Side-chain swaps in an antibody Fv against a bacterial nucleotidyltransferase domain-containing protein

Target: MDKRTILNIAQKYINIVSEKYIIEKAFLFGSFAKRKEKKHSDIDIAIVLMNISDFFKVQLDLMKLRRRVDLRIEPHLFSIEDFNETNPLASKIMKTGVELKIKSTTAQQSA

Starting heavy (HC) and light (LC) chains, each numbered sequentially: VH: EVQLQESGPSLVKPSQTLSLTCSVTGDSITRGVWNWIRKFPGNKLEYMGYIFNDGRTRYSPSLKSRISITRDTSKNQHYLQLNSVTSEDTATYYCASISPGRSLTLDYWGQGTTLTVSS VL: DIVMTQSHKFMSTSVGHRVSITCKASQDIGNNVAWYQQKPGQSPKLLIYWASKRHTGVPDRFTGSGSGTDFTLTISNVQSEDLADYFCQQADNFPLTFGGGTKLEIK

Co-folded model of the target and the binder:
């Protein structure tokens, strides 16, 4: 699967997620962002939310929403407080990930 | 490195309240999800509930009437309270974490503390 | 609650052999399953998440497979240190639930 197809899938997923949640940042990362050829099915997407009222409920909902797009999507949920250099996964994503476009509709500036 | 350690009594009488402490080092309990799990003598694991980074809790339905999870962020500790215990509550109790950006899986566990409910 | 069933409570094998431990969910959970190893006297350790992804530091001889309701943990080239209880866990709905465990014995 080529990189443009993976990016389009990830962008479609983020567009759907943004209908329900206010996304601060989102990234495509993992095997797509590496030079090494990995023909496995993972589409790793980081989703950084302004506020997470219930981590379990949001994570479960993100897993359900991928069914409308592609079951290879693996959503990685962060709050803004957790998405920084002290989190090794977040640090890796900031260095190697491809930032996805966030559609702004009626969102307010909050942070 | 995140480390968790359970502490509390090893013996409790029936009808009393079990109280356990989970001490956390290497990260703040104001981040992530902090959980309690127990393992019965027959080797069965049971998920009990969690406390989230904002202090909200959620409990397994089978325990909801008896369980309370609280925290003290200044001590970086969270606590399990289980009321009205019976011999069926005899188990090894674990605290465990779910790290941000991971699936709903328990990536760090304490060493566990065995509690016996006996007359 | 989602019921996770491990049909074999005990399995026996020899060093260098291959063993497969199975887990069945009471409903379709996609790939939302994890596997844990618990060695004697130790706490559980995460091996596999999302059905097939190895946790950091887990040897390649541990592989996970399956989707929907049927899941398998395969240990190839079994080592003596693999003597443990193995548990599956669903991550598709609250509360999290575990299989009854499979104790692996090494002859």
């Amino acid at each position: 699967m080529d990189k443009r197809t993976i990016l389009n899938i990830a962008q479609k997923y983020i567009n759907i997620v943004s209908e329900k949640y206010i996304i601060e940042k989102a990234f495509l990362f993992g095997s797509f962002a590496k030079r090494k050829e990995k023909k496995h099915s993972d589409i790793d997407i980081a989703i950084v939310l302004m506020n997470i009222s219930d981590f379990f409920k949001v994570q479960l909902d993100l897993m359900k929403l991928r069914r409308r797009v592609d079951l290879r999507i693996e959503p990685h949920l962060f709050s803004i407080e957790d998405f920084n250099e002290t989190n090794p996964l977040a640090s890796k994503i900031m260095k190697t990930g491809v930032e996805l476009k966030i559609k702004s509709t009626t969102a307010q500036q909050s942070a | 490195e995140v480390q968790l350690q359970e502490s509390g009594p090893s013996l409790v009488k029936p009808s009393q309240t079990l109280s356990l402490t989970c001490s956390v080092t290497g990260d703040s309990i104001t981040r992530g999800v902090w959980n309690w799990i127990r393992k019965f003598p027959g080797n069965k694991l049971e998920y009990m509930g969690y406390i989230f980074n904002d202090g909200r809790t959620r409990y397994s339905p089978s325990l909801k009437s008896r369980i309370s999870i609280t925290r003290d962020t200044s001590k970086n500790q969270h606590y399990l309270q289980l009321n009205s215990v019976t011999s069926e509550d005899t188990a090894t109790y674990y605290c465990a974490s779910i790290s941000p950006g991971r699936s709903l899986t328990l990536d760090y566990w304490g060493q566990g503390t065995t509690l016996t409910v006996s007359s | 609650d989602i019921v996770m069933t491990q049909s074999h409570k005990f399995m026996s094998t020899s060093v260098g052999h291959r063993v497969s431990i199975t887990c069945k969910a009471s409903q379709d959970i996609g790939n939302n399953v994890a596997w844990y190893q618990q060695k004697p006297g130790q706490s559980p350790k995460l091996l596999i998440y999302w059905a097939s992804k190895r946790h950091t530091g887990v040897p390649d001889r541990f592989t996970g497979s399956g989707s929907g309701t049927d899941f398998t943990l395969t240990i190839s080239n079994v080592q003596s240190e693999d003597l443990a209880d193995y548990f599956c866990q669903q991550a598709d709905n609250f509360p999290l639930t575990f299989g009854g465990g499979t104790k692996l014995e090494i002859k």

All structures and outcomes here are computational predictions, not measurements.

1. Problem: HC R102 grazes target Q59, and LC A91 grazes target L60. How do R to Y at HC position 102 and A to V at LC position 91 fare? Solution: The variant ranks worse, so the parent sequence stays. Y102 packs against target L89 and V91 against target M63; these added contacts do not explain the drop.

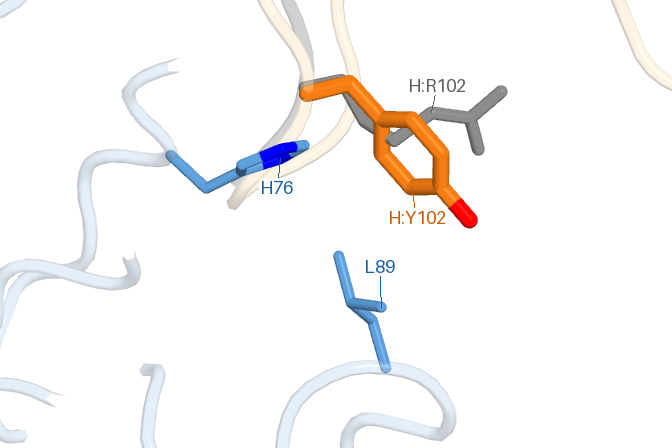
R to Y at HC 102 near target H76 and L89, with the old side chain gray, the new orange and the target blue. Each close-up shows one of several predicted models, with close polar atoms joined by dashes; the text counts only contacts that most of the models share.

2. Problem: HC D54 grazes target S53. What if D to N at HC position 54 accompanies R to Y at HC position 102? Solution: This variant ranks better and becomes the parent sequence. N54 hydrogen-bonds to the target S53 backbone, Y102 meets target L89, and HC P100 gains target F78 and N87. Removing a negative charge near target D54 may help, though neither swap is tested alone.

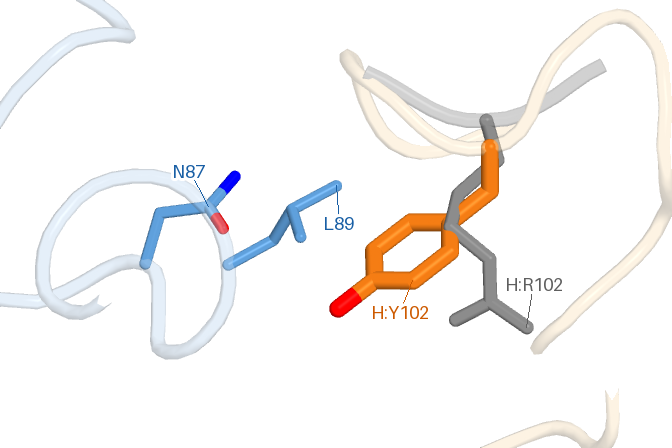
R to Y at HC 102, with target N87 and L89.

3. Problem: LC N32 skims target M63 and R66, while LC A91 and D92 skim target L60. What follows from LC swaps N to D at position 32, A to V at 91 and D to E at 92? Solution: The variant underperforms heavily in silico. D32 forms salt bridges with target R66 and R67, E92 with R67, and V91 meets target M63. However, HC P100 loses target F78 and N87, and LC N31 loses target E74, perhaps outweighing the gains.

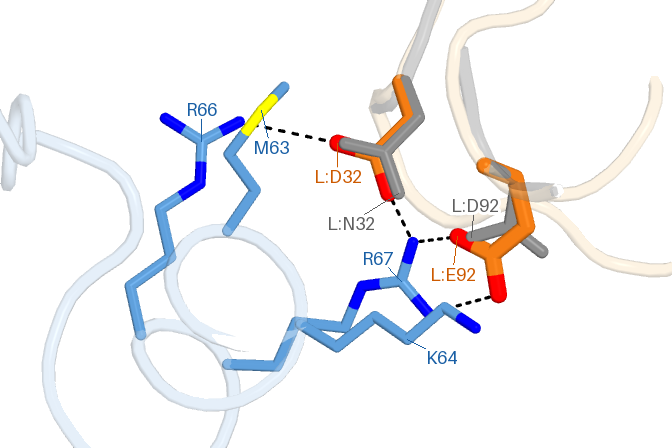
N to D at LC 32 and D to E at LC 92, overlaid near target R66 and R67.

4. Problem: HC Y50 hydrogen-bonds to target D54 and packs against F56; LC D28 has no steady contact. How do Y to L at HC position 50 and D to E at LC position 28 compare? Solution: They rank far worse. E28 stays uninvolved, and HC F52 trades target I52 and S53 for F56. L50 keeps target F56 but lacks a hydroxyl for D54, a likely cost.

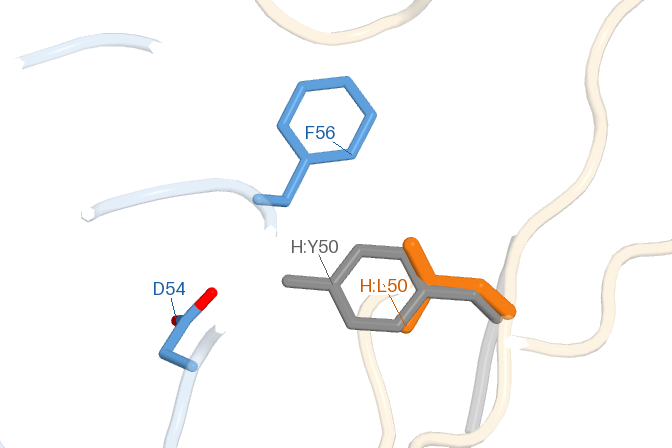
Y to L at HC 50, with target D54 and F56.

5. Problem: The HC G101 backbone hydrogen-bonds to target H76 and L77. What happens with Y to A at HC position 50, G to M at HC 101 and A to W at LC 91? Solution: The ranking is far worse, with no reliable binding arrangement predicted. Methionine may crowd the close backbone pairing, but the swaps cannot be separated.

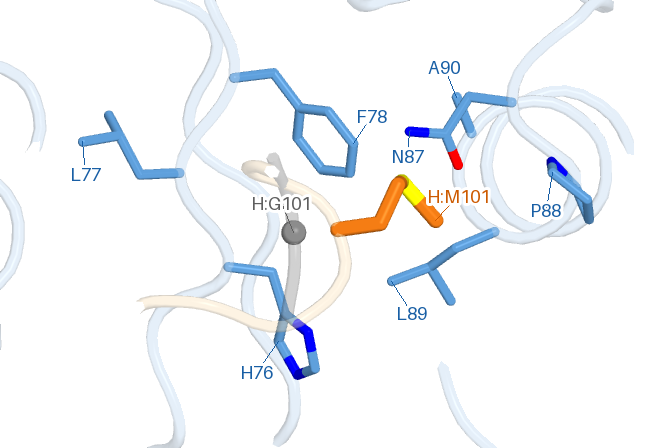
G to M at HC 101, overlaid near target H76 and L77.

6. Problem: LC N31 hydrogen-bonds to target R66 and E74. What about G to A at HC position 101, N to D at LC 31 and A to N at LC 91? Solution: The variant ranks far worse and docks differently. The A101 backbone now bonds to target R66, D31 pairs with target K64 and R67, and N91 grazes target F56 and L60. Losing the pairing with target H76 and L77 probably matters.

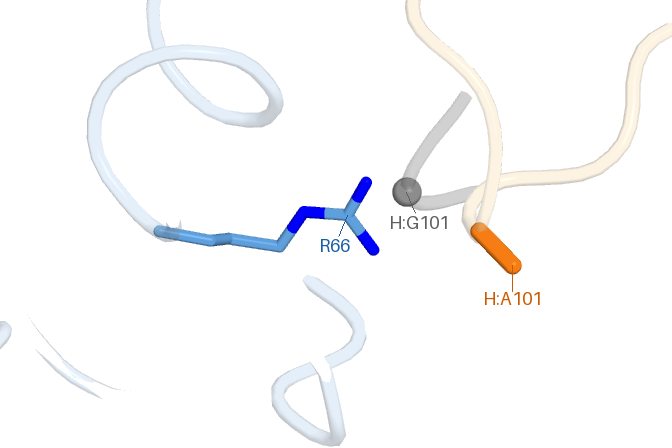
G to A at HC 101, overlaid near target R66.

7. Problem: LC F94 packs against target F56, and LC D92 skims target L60. How do LC swaps D to E at position 92 and F to L at 94 fare? Solution: In silico, they underperform by a wide margin. L94 keeps target F56, E92 only brushes target L60 and R67, and HC F52 loses target D54. These modest changes leave the drop unexplained.

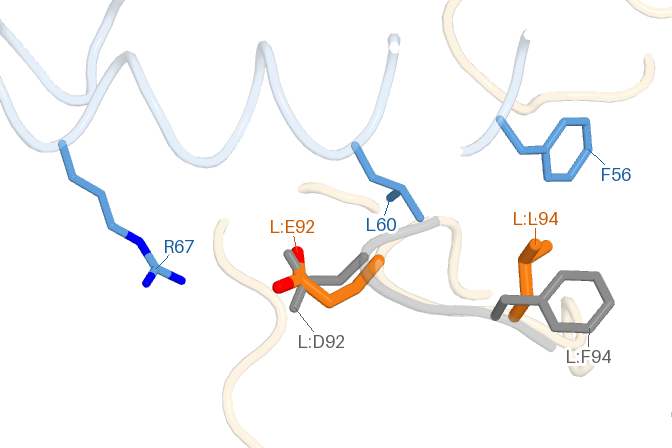
F to L at LC 94 and D to E at LC 92, with target F56, L60 and R67.

8. Problem: LC W50 lies against target M63, E74, P75 and H76; LC N31 bonds to target R66 and E74; LC G30 has no steady partner. What comes of LC swaps G to K at position 30, N to F at 31 and W to V at 50? Solution: The variant ranks far worse, and its placement is uncertain. Valine probably cannot replace tryptophan's broad face, and phenylalanine cannot make asparagine's hydrogen bonds.

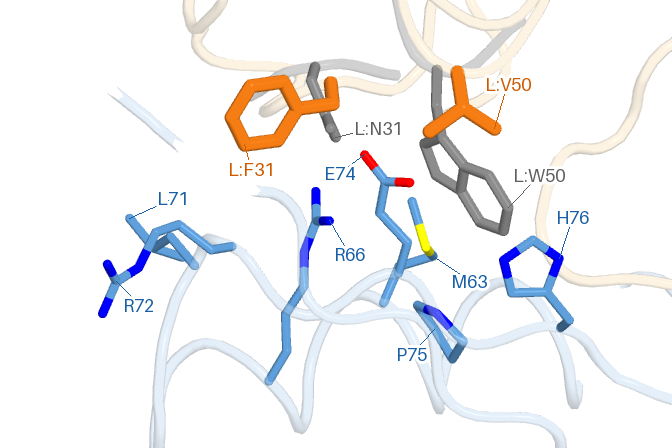
W to V at LC 50 and N to F at LC 31, overlaid near target M63, R66, E74 and H76.

9. Problem: HC S103 lightly touches target F55 and Q59, as LC D92 does target L60. How do S to G at HC position 103 and D to Y at LC position 92 rank? Solution: Far worse. G103 keeps the light contacts, Y92 packs against target K64, and LC N93 hydrogen-bonds to that lysine. The contacts offer no explanation, though glycine could loosen the loop.

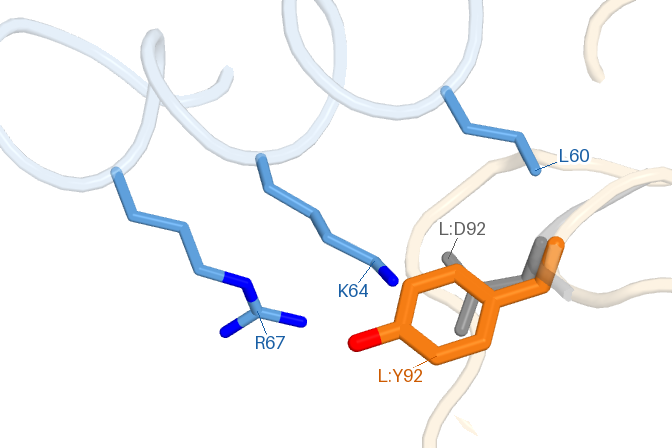
D to Y at LC 92, with target L60, K64 and R67.

10. Problem: LC N32 skims target M63 and R66, and LC L96 packs against target F56. What follows from LC swaps N to R at position 32 and L to F at 96? Solution: The pair underperforms sharply in silico, with no dependable complex. Target R66 and R67 may repel the arginine, or the larger phenylalanine may crowd target F56.

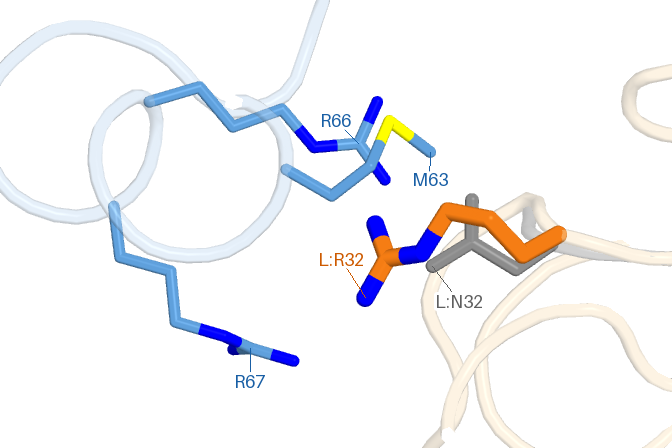
N to R at LC 32, overlaid near target M63, R66 and R67.

11. Problem: HC Y102 packs against target L89, while LC V33 has no steady contact. What about Y to R at HC position 102, N to D at LC 32 and V to L at LC 33? Solution: The variant ranks worse. LC D32 meets target M63, LC D92 pairs with target R67, and L33 stays uninvolved. R102 gives up target L89, HC P100 loses target F78 and N87, and LC N31 loses target E74, which together may explain the decline.

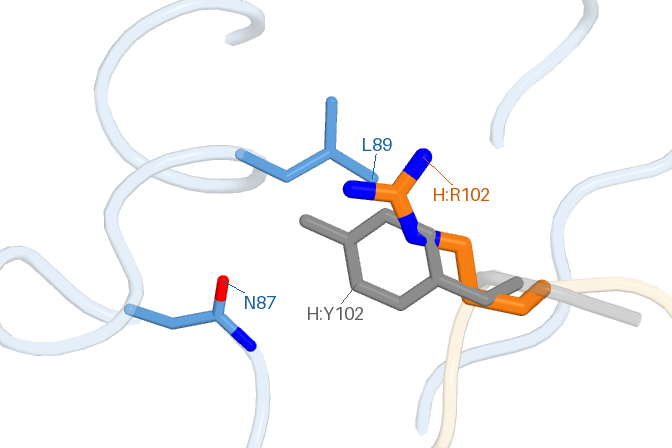
Y to R at HC 102, with target N87 and L89.

12. Problem: HC L104 nestles among target F55, F56, Q59 and L60, and HC G101 pairs with target H76 and L77. How does the HC respond to G to Y at position 101 and L to Y at 104? Solution: The variant ranks far worse and finds no trustworthy placement. Both sites look too snug for tyrosine, though either swap could be responsible.

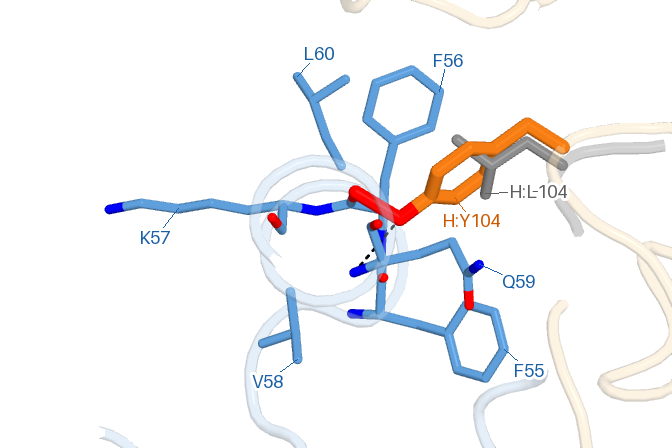
L to Y at HC 104, with target F55, F56, Q59 and L60.

13. Problem: LC K53 forms salt bridges with target D42, D44 and E74. What results from Y to Q at HC position 50, S to N at HC 103 and K to Y at LC 53? Solution: A far worse ranking, with uncertain docking. Removing the positive charge from that acidic cluster is a plausible cause, as is losing the HC Y50 ring.

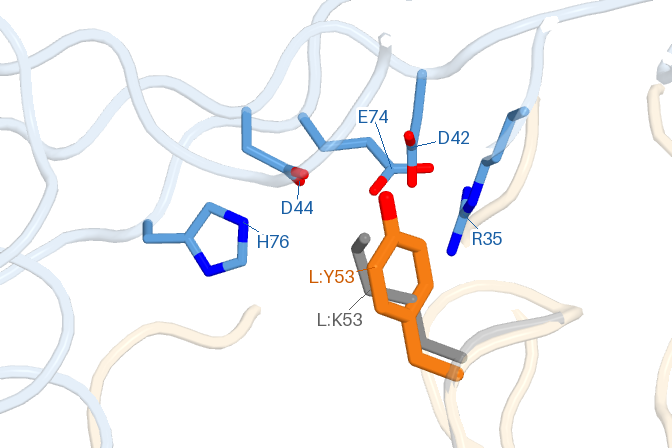
K to Y at LC 53, overlaid near target D42, D44 and E74.

14. Problem: HC R31 brushes target E81, D82 and T86; HC P100 packs against target F55, F78 and D82 and bonds to N87. How do HC swaps R to W at position 31, Y to W at 50 and P to I at 100 fare? Solution: They underperform severely in silico, and no convincing complex emerges. Proline may set the loop's shape, and the tryptophans may not fit.

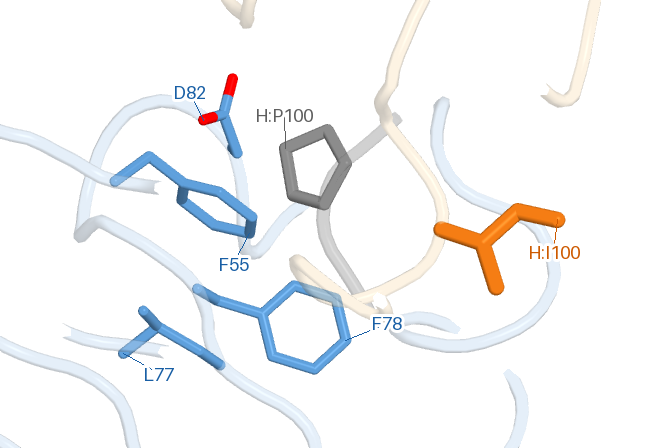
P to I at HC 100, overlaid near target F55, F78 and D82.

15. Problem: HC V33 touches target F55, HC F52 covers target I52 through F55, and LC F94 touches target F56. What about V to R at HC position 33, F to N at HC 52 and F to L at LC 94? Solution: The variant outperforms the parent sequence in silico and replaces it. R33 packs against target F55 and F56 and pairs with D82. N52 hydrogen-bonds to target D54 and the F55 backbone, and HC R58 gains a salt bridge to target D54. L94 moves to target L60, while LC L96 leaves target F56. Better matching of the target's acidic groups likely helps, though no swap is isolated.

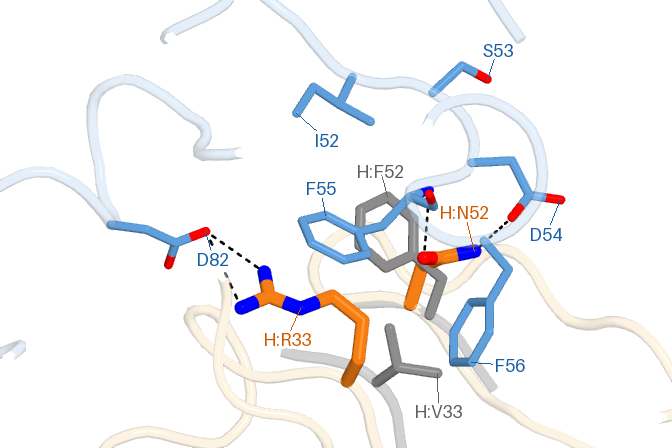
F to N at HC 52 and V to R at HC 33, with target D54, F55, F56 and D82.

16. Problem: HC N52 bonds to target D54 and F55, and LC N31 to target R66. How do N to G at HC position 52 and N to V at LC position 31 compare? Solution: They rank far worse. G52 has no steady contact and V31 merely brushes target R66. LC L94 and L96 regain target F56, which apparently cannot offset the lost hydrogen bonds.

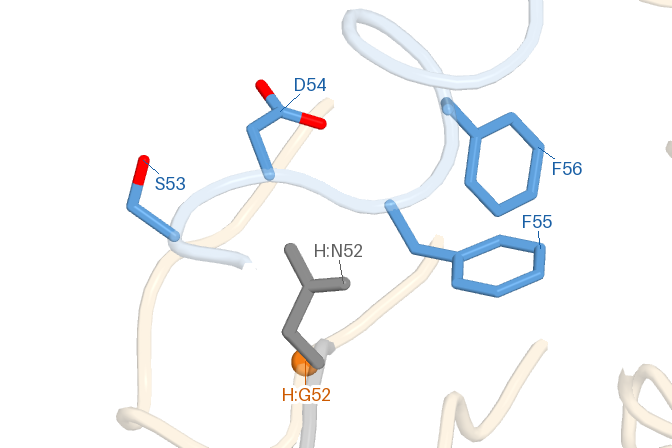
N to G at HC 52, with target D54 and F55.

17. Problem: HC R31 bonds to the target E81 backbone, HC R33 pairs with target D82, and HC N52 bonds to target D54. What follows from HC swaps R to L at position 31, R to N at 33 and N to F at 52? Solution: The variant ranks far worse. L31 packs against target E81, N33 against F55, and F52 against I52 and F55. New hydrogen bonds to target S79 and D82 appear elsewhere, but losing the salt bridge and the bonds to target S53 and D54 probably costs more.

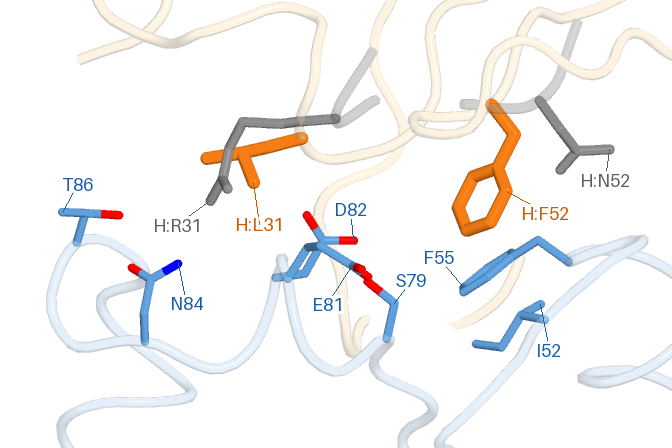
N to F at HC 52 and R to L at HC 31, with target I52, F55, E81 and D82.

The best design is variant 15, which ranks far better than the start and has a confidently predicted interface. It carries HC R33, N52, N54 and Y102, plus LC L94: VH: EVQLQESGPSLVKPSQTLSLTCSVTGDSITRGRWNWIRKFPGNKLEYMGYINNNGRTRYSPSLKSRISITRDTSKNQHYLQLNSVTSEDTATYYCASISPGYSLTLDYWGQGTTLTVSS VL: DIVMTQSHKFMSTSVGHRVSITCKASQDIGNNVAWYQQKPGQSPKLLIYWASKRHTGVPDRFTGSGSGTDFTLTISNVQSEDLADYFCQQADNLPLTFGGGTKLEIK

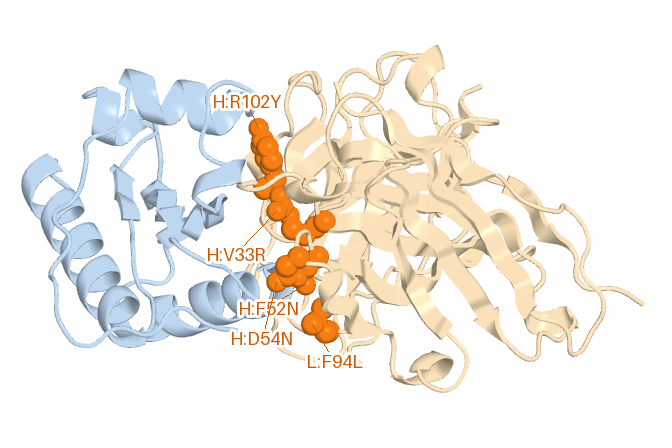
The final complex, with the target pale blue, the binder pale orange and changed side chains as orange spheres.

Although swaps were only tested in groups, the predictions favor nonpolar cover for target F55, F56 and L60, supplied by HC I98, P100 and L104 and LC L94. They favor glycine at HC 101 for backbone pairing with target H76 and L77, tyrosine at HC 102 against target L89, and the broad ring of LC W50 over target M63 and H76.

Around that core, they favor positive charges facing target acids: HC R33 for D82, HC R58 for D54, and LC K53 for D42, D44 and E74. Hydrogen bonders suit the remaining polar sites, with HC Y50, N52 and N54 along target S53 to F55, and LC N31 at target R66.

The predictions argue against enlarging HC 101 or 104, replacing HC Y50, or stripping away these polar partners. Variants that alter LC 91 or 92, or add salt bridges to target K64, R66 and R67, all rank worse, so an extra contact alone does not predict a better design.